# Mutating a minibinder against a Roadblock/LAMTOR2 domain protein

The target is a Roadblock/LAMTOR2 domain-containing protein from Calditrichota bacterium.

Target sequence: MKRNKMNKIATFQSRLEKELKTLMTEGNLLGAALMDQTGLLIAASGDTEFMQTAELSAWLSMLAQDRLQGLRIDETTFVIENRLRLVNRLFGIGQRRFVMLLMLRPDQPYHYISDRAITTMSELLTQRYPKKLL

Starting binder: NDEELAEELRENGSLKVEITRKVDGKTRTYLAAQMGEGEEAEYKAVLIAQDEDDDDEEVQRRLRELITEAVRAIAEHLKRMQ

Co-folded model of the target and the binder:
């Protein structure tokens, strides 16, 4: 159990990073990241220049959800100065909440790749966080 | 009115951000920008598009306030990157 738990955590992190890189290539993204409900980027890939801006946008999206009682924010996008599109998809696994963050060019369509990202990450997170352990 | 404010933001605003949120299956798009210069710059936002009419003014007011706060945070962050 002890050594196998450490190996499972390292393997999970590698799977997250691999799937982010796959999404990056499939969607021609500038970057991608996954944020947990405490605001921690648990995995990230891509351009580092604007990743801090993207991280802030995801945090702001999650805070807005906390302040809008009775309403559910599924998605927030920001198009900044016609230079950068940030797409934040809020989703959950059991009682845990996450933000899928995508960085794209401002004119880039994102509907398909954002749905694929949610599906892929939900599958991985469900394996890591079974609902009975939440 | 909202159309006049949107034109003012497009013409005279800086650090422009278009923000779209999907809330309970409905999307709303805001144009937000910094107005003015210096330490007393103001951050404003206006609704420019939505999927269908939304008569709940309290929800719209709350959403606009959150958008304005988000633009301010992003604008301050971008200034520090320069």
């Amino acid at each position: 159990m002890k050594r196998n738990k450490m190996n499972k955590i390292a393997t999970f992190q590698s799977r997250l990073e691999k799937e982010l890189k796959t999404l990056m290539t499939e969607g021609n993204l500038l970057g991608a990241a996954l944020m947990d409900q405490t605001g921690l980027l648990i995995a990230a890939s891509g351009d580092t220049e604007f990743m801090q801006t993207a991280e802030l946008s995801a945090w702001l999206s999650m805070l807005a959800q906390d302040r809008l009682q009775g309403l559910r924010i599924d998605e927030t996008t920001f198009v900044i100065e016609n230079r950068l599109r940030l797409v934040n998809r809020l989703f959950g696994i059991g009682q845990r909440r996450f933000v899928m963050l995508l960085m794209l060019r401002p004119d880039q369509p994102y509907h398909y790749i954002s749905d694929r990202a949610i599906t892929t990450m939900s599958e991985l997170l469900t394996q890591r966080y079974p609902k009975k352990l939440l | 009115n909202d159309e006049e404010l949107a034109e003012e933001l497009r013409e005279n605003g800086s650090l422009k951000v278009e923000i779209t949120r999907k809330v309970d299956g409905k999307t709303r798009t805001y144009l937000a920008a910094q107005m003015g210069e210096g330490e007393e710059a103001e951050y404003k936002a206006v609704l420019i598009a939505q999927d269908e009419d939304d008569d709940d003014e309290e929800v719209q007011r709350r959403l606009r306030e959150l958008i304005t706060e988000a633009v301010r945070a992003i604008a301050e962050h971008l200034k520090r990157m320069q």

All structures and binding changes here were computed from each variant's predicted interface, not measured.

1. The first variant combined T20S, K22I, V46A and V71A. On the binder's first strand, Thr20 had made backbone hydrogen bonds to the target's Thr77, and Lys22 to its Asp74 and Glu75; neither valine had a lasting contact. With these mutations, the binder likely ranked far below the starting design. The pose shifted: Ser20 took over the pairing with Asp74 and Glu75, and the binder's Arg21 landed near the target's like-charged Arg72. The strand had apparently slipped out of register, though no single mutation could be blamed.

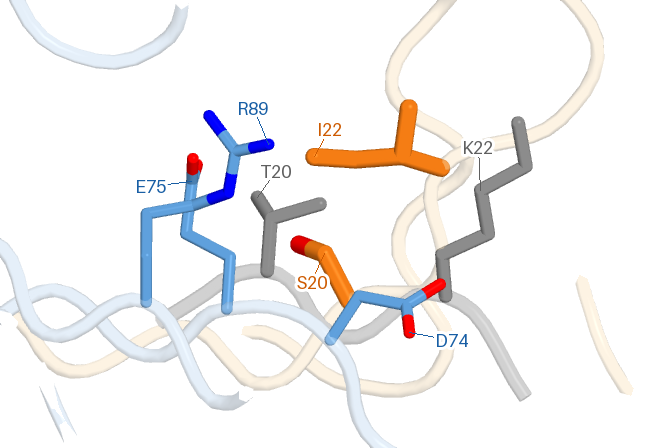
K22I and T20S near the target's Asp74, Glu75 and Arg89, with the old binder laid onto the new pose (old side chains gray, new ones orange, target residues blue). Dashes in these pictures mark polar contacts in a single prediction; the text follows the consensus of the predictions, so the two can differ.

2. Next came L15M and L66A. The binder's Leu15, in a loop, had hydrogen-bonded through its backbone to the target's Glu81, while Leu66, on the second helix, lay against the target's Ala64, Arg67 and Leu68. According to the prediction, this variant bound much worse than the running best. Met15 traded the hydrogen bond for contact with Ile80, and Ala66 only grazed its neighbors, probably too short to cover that patch.

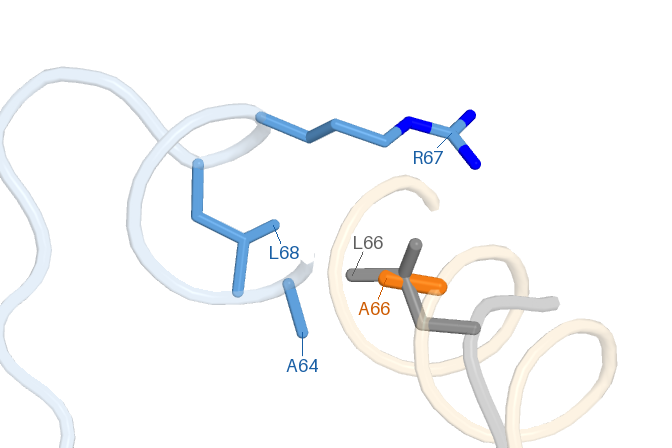
L66A beside the target's Ala64, Arg67 and Leu68.

3. V23I and D24E lengthened the side chains where the binder's first strand turns into a loop. Both old residues had touched the target's Leu71, and Asp24 also hydrogen-bonded to the backbone of its Arg72. The predicted grip was tighter than before, and this variant became the running best. Ile23 reached the target's Ile73, while Glu24 kept the hydrogen bonds and rested against both Leu71 and Arg72. The extra carbon on each side chain plausibly improved the fit along this loop.

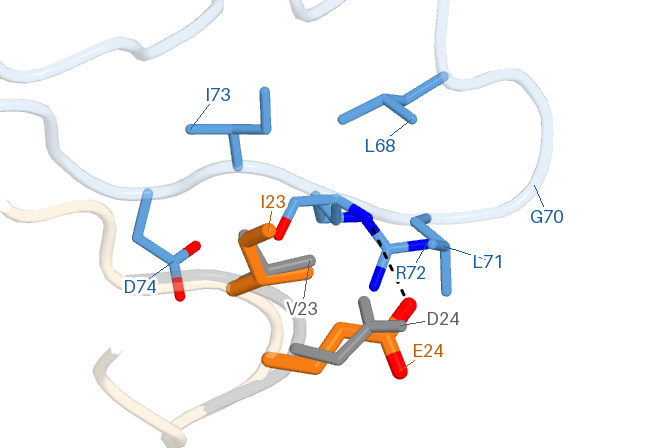
V23I and D24E along the target's Leu71, Arg72, Ile73 and Asp74.

4. K16N and T20L changed two binder residues that had paired backbones with the target, Lys16 with Glu81 and Thr20 with Thr77. The predicted call: far worse. No reliable binding pose emerged, so contacts could not explain the result. Threonine's branched side chain favors strands, and losing it may have unsettled the pairing, but Asn16 could equally have been responsible.

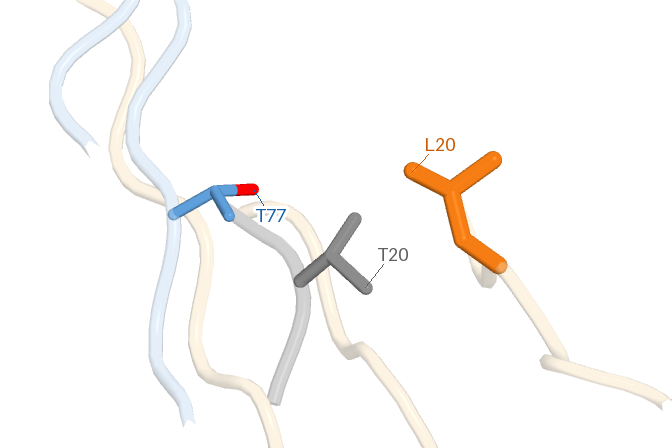
T20L near the target's Thr77, with the variant laid onto the earlier design's pose.

5. L66F and H77Y put larger rings on the binder's second helix. Leu66 had covered the target's Ala64, Arg67 and Leu68; His77 had touched its Gln52, Thr53 and Leu56 and hydrogen-bonded to Thr53. With this pair, the binder likely ranked well below the running best. Phe66 left Arg67 for Leu63, Tyr77 lost the hydrogen bonds, and the binder's Leu15 and Glu24 also gave up bonds. The added bulk may have disturbed how the whole binder sat.

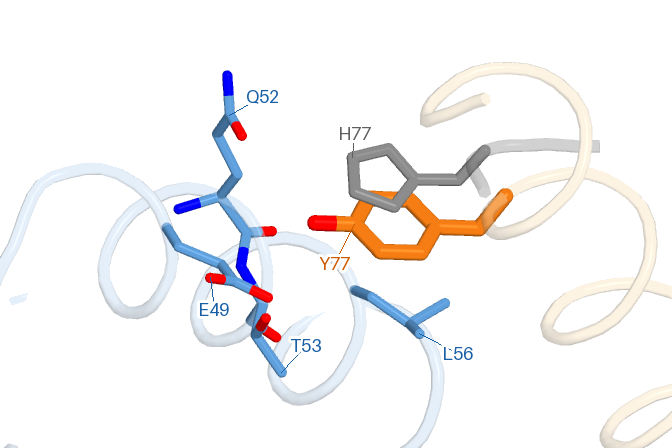
H77Y beside the target's Glu49, Gln52, Thr53 and Leu56.

6. T20S and E24D shortened the binder's Thr20, paired with the target's Thr77, and its Glu24, which lay against the target's Leu71 and Arg72. The prediction had this variant binding far worse than the running best. Ser20 kept its pairing, but Asp24 lost the hydrogen bonds to Arg72, and neighboring Ile23 let go of the target's Ile73. This suggested that glutamate's reach mattered, although the starting design had made those bonds with aspartate, so Ser20 may have contributed.

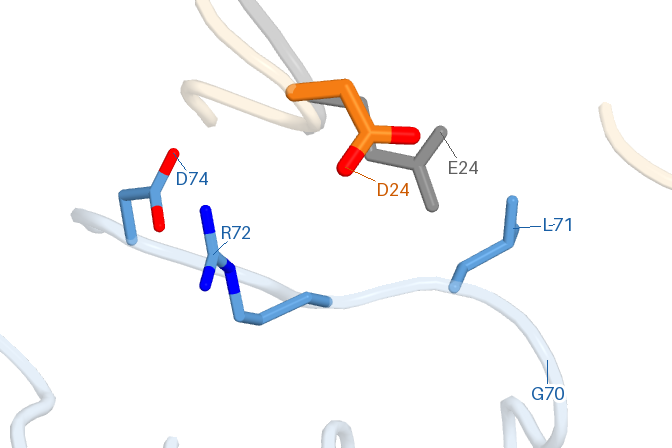
E24D near the target's Gly70, Leu71, Arg72 and Asp74.

7. L15W and L78I altered the binder's Leu15, bonded to the target's Glu81, and its helical Leu78, which only brushed the target's Thr53 and Ile80. The modelled grip was much looser than before. Trp15 leaned on Ile80 and lost the Glu81 bond, as Met15 had, while Ile78 settled against Thr53. At the strand's far end, Glu24 lost its backbone pairing with Arg72. A side chain drawn toward Ile80 may have pulled the strand askew.

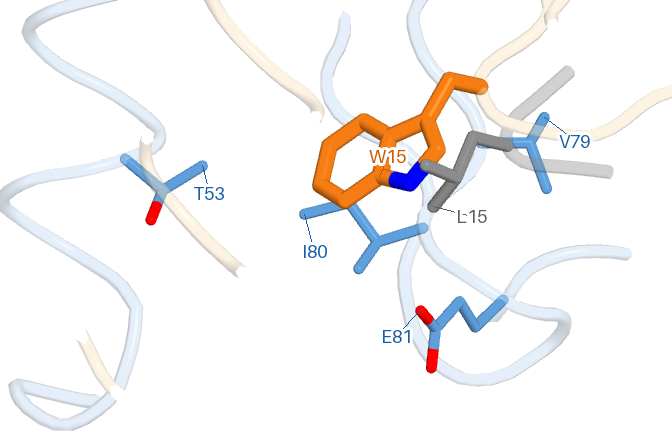
L15W near the target's Val79, Ile80 and Glu81, with the old binder laid onto the new pose.

8. R21F and R64I replaced two binder arginines: Arg21 on the strand had rested against the target's Thr76, and Arg64 on the second helix had no regular contact. The computed call: no difference. Phe21 still met Thr76, and Ile64 stayed out of the interface. Contacts elsewhere grew near the target's Phe50 and faded at its Leu60 and Ile73, perhaps cancelling out.

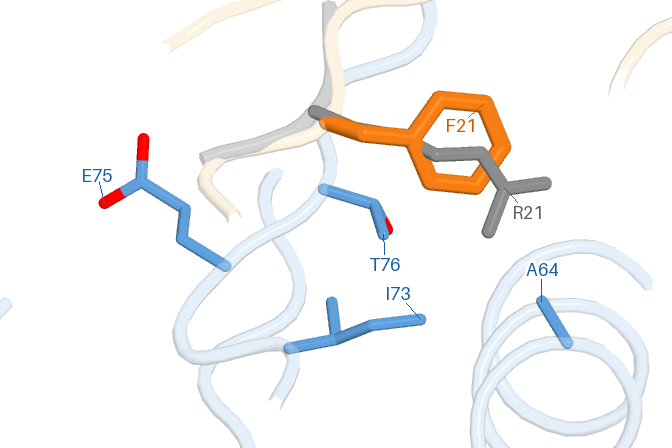
R21F among the target's Ala64, Ile73, Glu75 and Thr76.

9. L66E and I74V both fell on the binder's second helix, where Leu66 had covered the target's Ala64, Arg67 and Leu68, and Ile74 its Leu60 and Phe78. With these mutations, the binder likely ranked alongside the running best. Glu66 kept the same neighbors, while Val74 held Phe78 but lost Leu60. Given the alanine and phenylalanine variants, a medium-length side chain seemed more important at position 66 than a hydrophobic one.

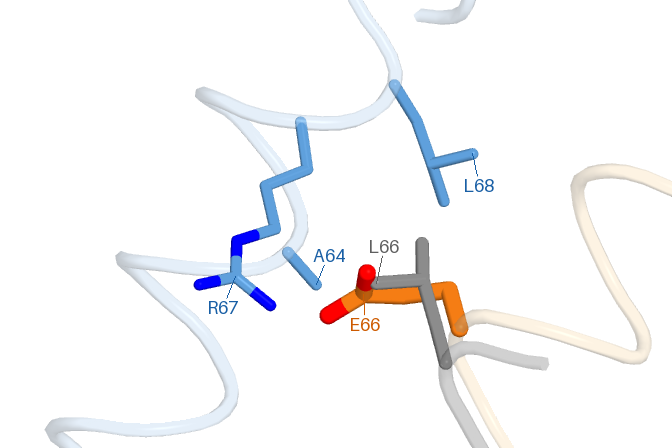
L66E beside the target's Ala64, Arg67 and Leu68.

10. This variant carried S14I, R21F, T68L and A70M. The binder's Ser14 had grazed the target's Glu81, Arg21 had met its Thr76, Thr68 had no consistent contact, and Ala70 scarcely reached its Leu60 and Phe78. According to the prediction, it bound better than the running best, and all four mutations were carried forward. Met70 now lay against Leu60 and Phe78, Phe21 added Ile73, and positions 14 and 68 gained no contacts. A flexible, nonpolar methionine filling the space above that hydrophobic pair was a plausible reason, especially as R21F had not helped in variant 8, but it was never tested alone.

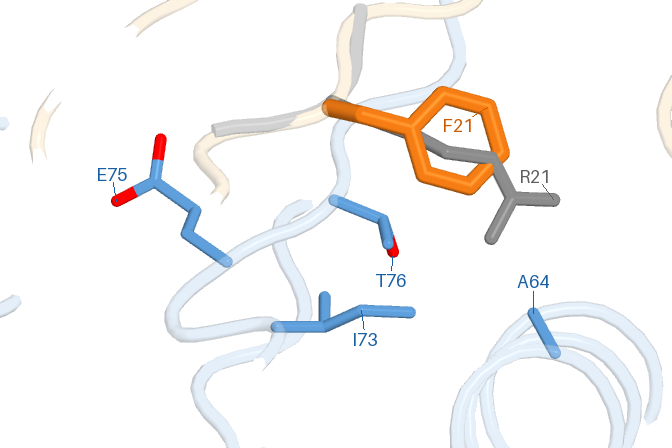
R21F with the target's Ala64, Ile73, Glu75 and Thr76.

11. E18K and H77L changed the binder's Glu18, backbone-paired with the target's Val79, and its His77, hydrogen-bonded to the target's Thr53. The expected grip was no tighter or looser than before. Lys18 kept the pairing and added side-chain contact with Val79. Leu77 still touched Gln52, Thr53 and Leu56 without hydrogen bonding, so those bonds looked dispensable. In variant 5, bulk was therefore the likelier problem.

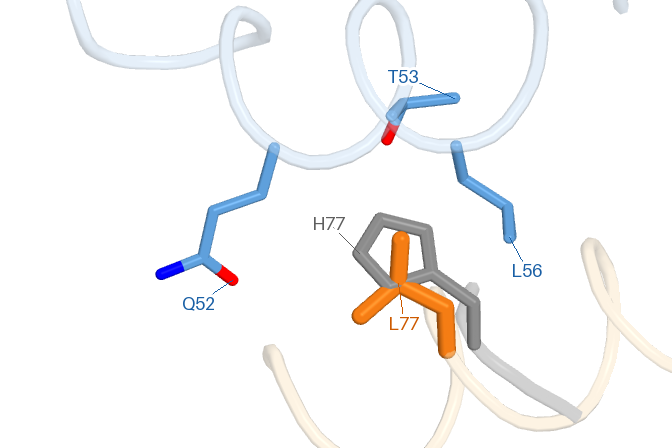
H77L against the target's Gln52, Thr53 and Leu56.

12. D2E, at a position on the binder's first helix with no lasting target contact, was paired with E18K, opposite the target's Val79. The predicted call: about the same. Glu2 stayed clear of the target, and Lys18 kept the backbone pairing. Reversing the charge probably mattered little because main-chain atoms made this link.

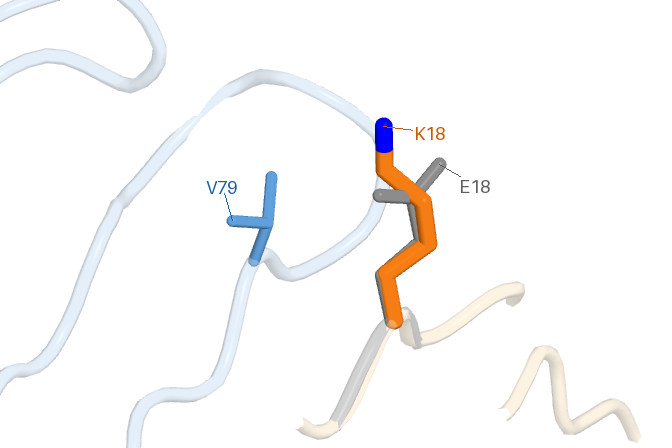
E18K next to the target's Val79.

13. I19D and I74E put acids in place of two binder isoleucines. Ile19 on the strand and Ile74 on the helix had both touched the target's Phe78, and Ile74 also its Leu60. With this pair, the binder likely ranked far below the running best. Asp19 remained against Phe78, while Glu74 turned to Leu56 and Ser57, hydrogen-bonding to the latter's backbone. Burying charge on a hydrophobic surface means stripping away water, a cost the new bond probably could not repay.

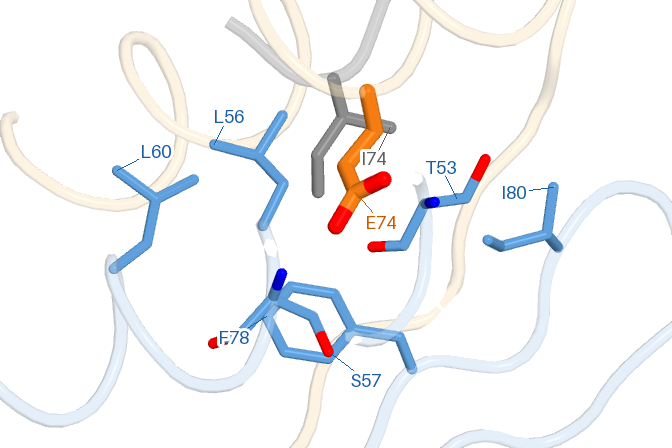
I74E among the target's Leu56, Ser57, Leu60 and Phe78.

14. N12G came with H77L. The binder's Asn12, on the first helix, had no regular target contact, whereas His77 had nestled against the target's Gln52, Thr53 and Leu56. The variant was predicted to bind no differently from the running best. Gly12 gained no contact, and Leu77 again covered histidine's site, suggesting that a moderate-sized side chain was enough there.

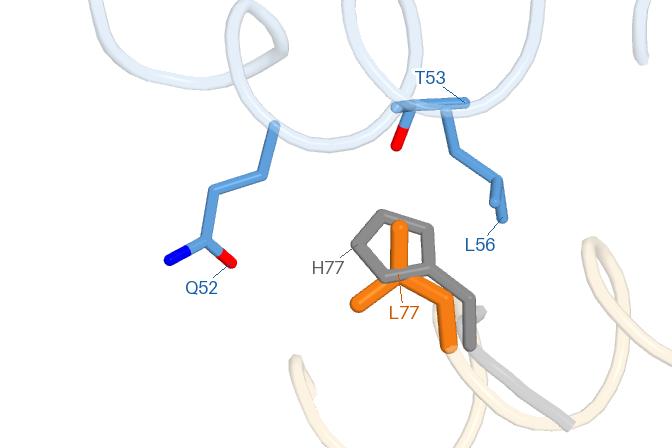
H77L beside the target's Gln52, Thr53 and Leu56.

15. E18K was combined with K44R. The binder's Glu18 had paired with the target's Val79, and Lys44, on the third strand, had stayed out of the interface. The computed grip was essentially unchanged. Lys18 both paired with and leaned on Val79, to no evident benefit, and Arg44 kept its positive charge without finding a target partner.

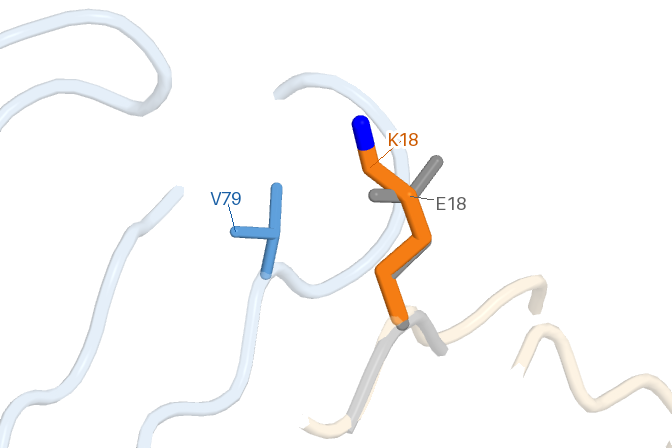
E18K alongside the target's Val79.

16. R10M and N12G both sat on the binder's first helix, where neither old residue had held on to the target. The modelled call: no difference. Met10 and Gly12 did not engage it either, consistent with this helix playing little direct part in binding.

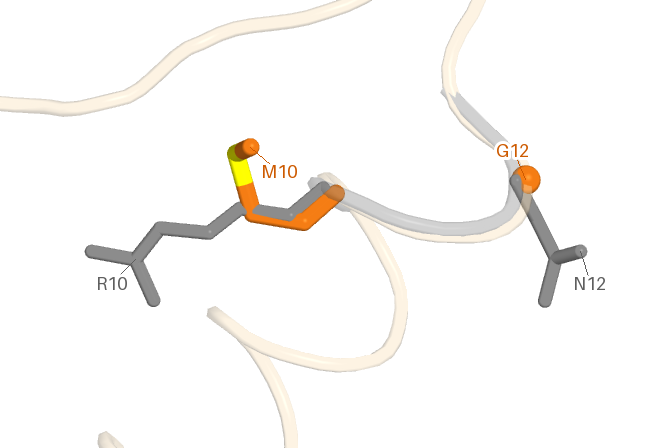
R10M and N12G, with no target residue close enough to draw.

17. K22I and I23L changed the end of the binder's first strand, where Lys22 had paired with the target's Asp74 and Glu75, and Ile23 had touched its Ile73. With these mutations, the binder likely ranked level with the running best. Ile22 preserved the pairing, and Leu23 spread onto the target's Leu68 and Leu71 without a predicted gain. K22I was tolerated here, so it probably had not caused the slip in variant 1 by itself.

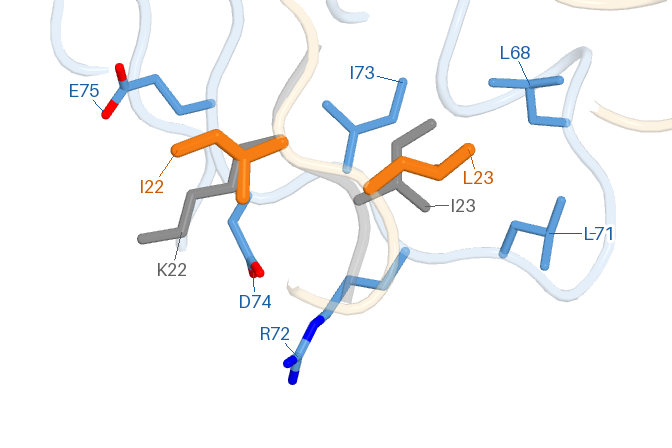
K22I and I23L along the target's Leu68, Leu71, Ile73, Asp74 and Glu75.

The overall best was variant 10, carrying S14I, R21F, V23I, D24E, T68L and A70M. It was predicted to bind far better than the starting design, with a confidently modelled interface.

Final binder: NDEELAEELRENGILKVEITFKIEGKTRTYLAAQMGEGEEAEYKAVLIAQDEDDDDEEVQRRLRELILEMVRAIAEHLKRMQ

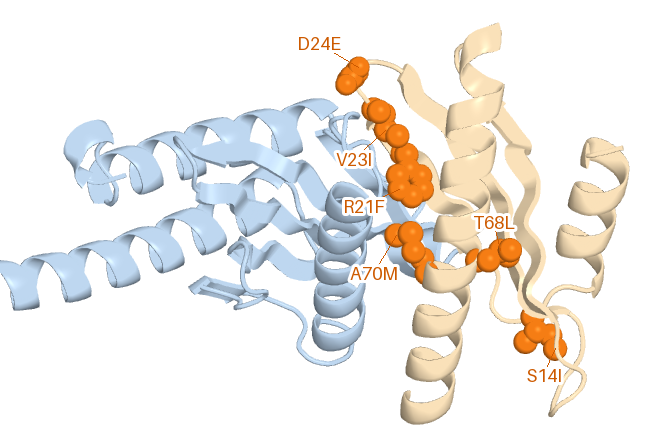
The final complex, with the target pale blue, the binder pale orange and side chains that differ from the start as orange spheres.

The predictions favored a binder that paired its backbone with the target from Arg72 to Glu81, through binder positions 16, 18, 20, 22 and 24. Side chains at 18 and 22 could vary. Leu15 and Thr20 looked worth keeping, since every variant that replaced either fared far worse, though always with other mutations present. At the strand's end, Ile23 or Leu23 alongside Glu24 suited the target's Leu71 to Ile73 loop.

They also favored nonpolar cover for the target's Leu60, Phe78 and Ile80, supplied by the binder's Val17, Ile19, Met70 and Ile74, with Phe21 against the target's Ile73. Along the binder's second helix, leucine or glutamate fitted position 66, histidine or leucine fitted 77, and Glu69 formed a salt bridge with the target's Arg67. The things to avoid, judging from combined mutations, were acids facing Phe78, alanine at 66, larger rings at 66 and 77, and changes that pulled the strand out of register.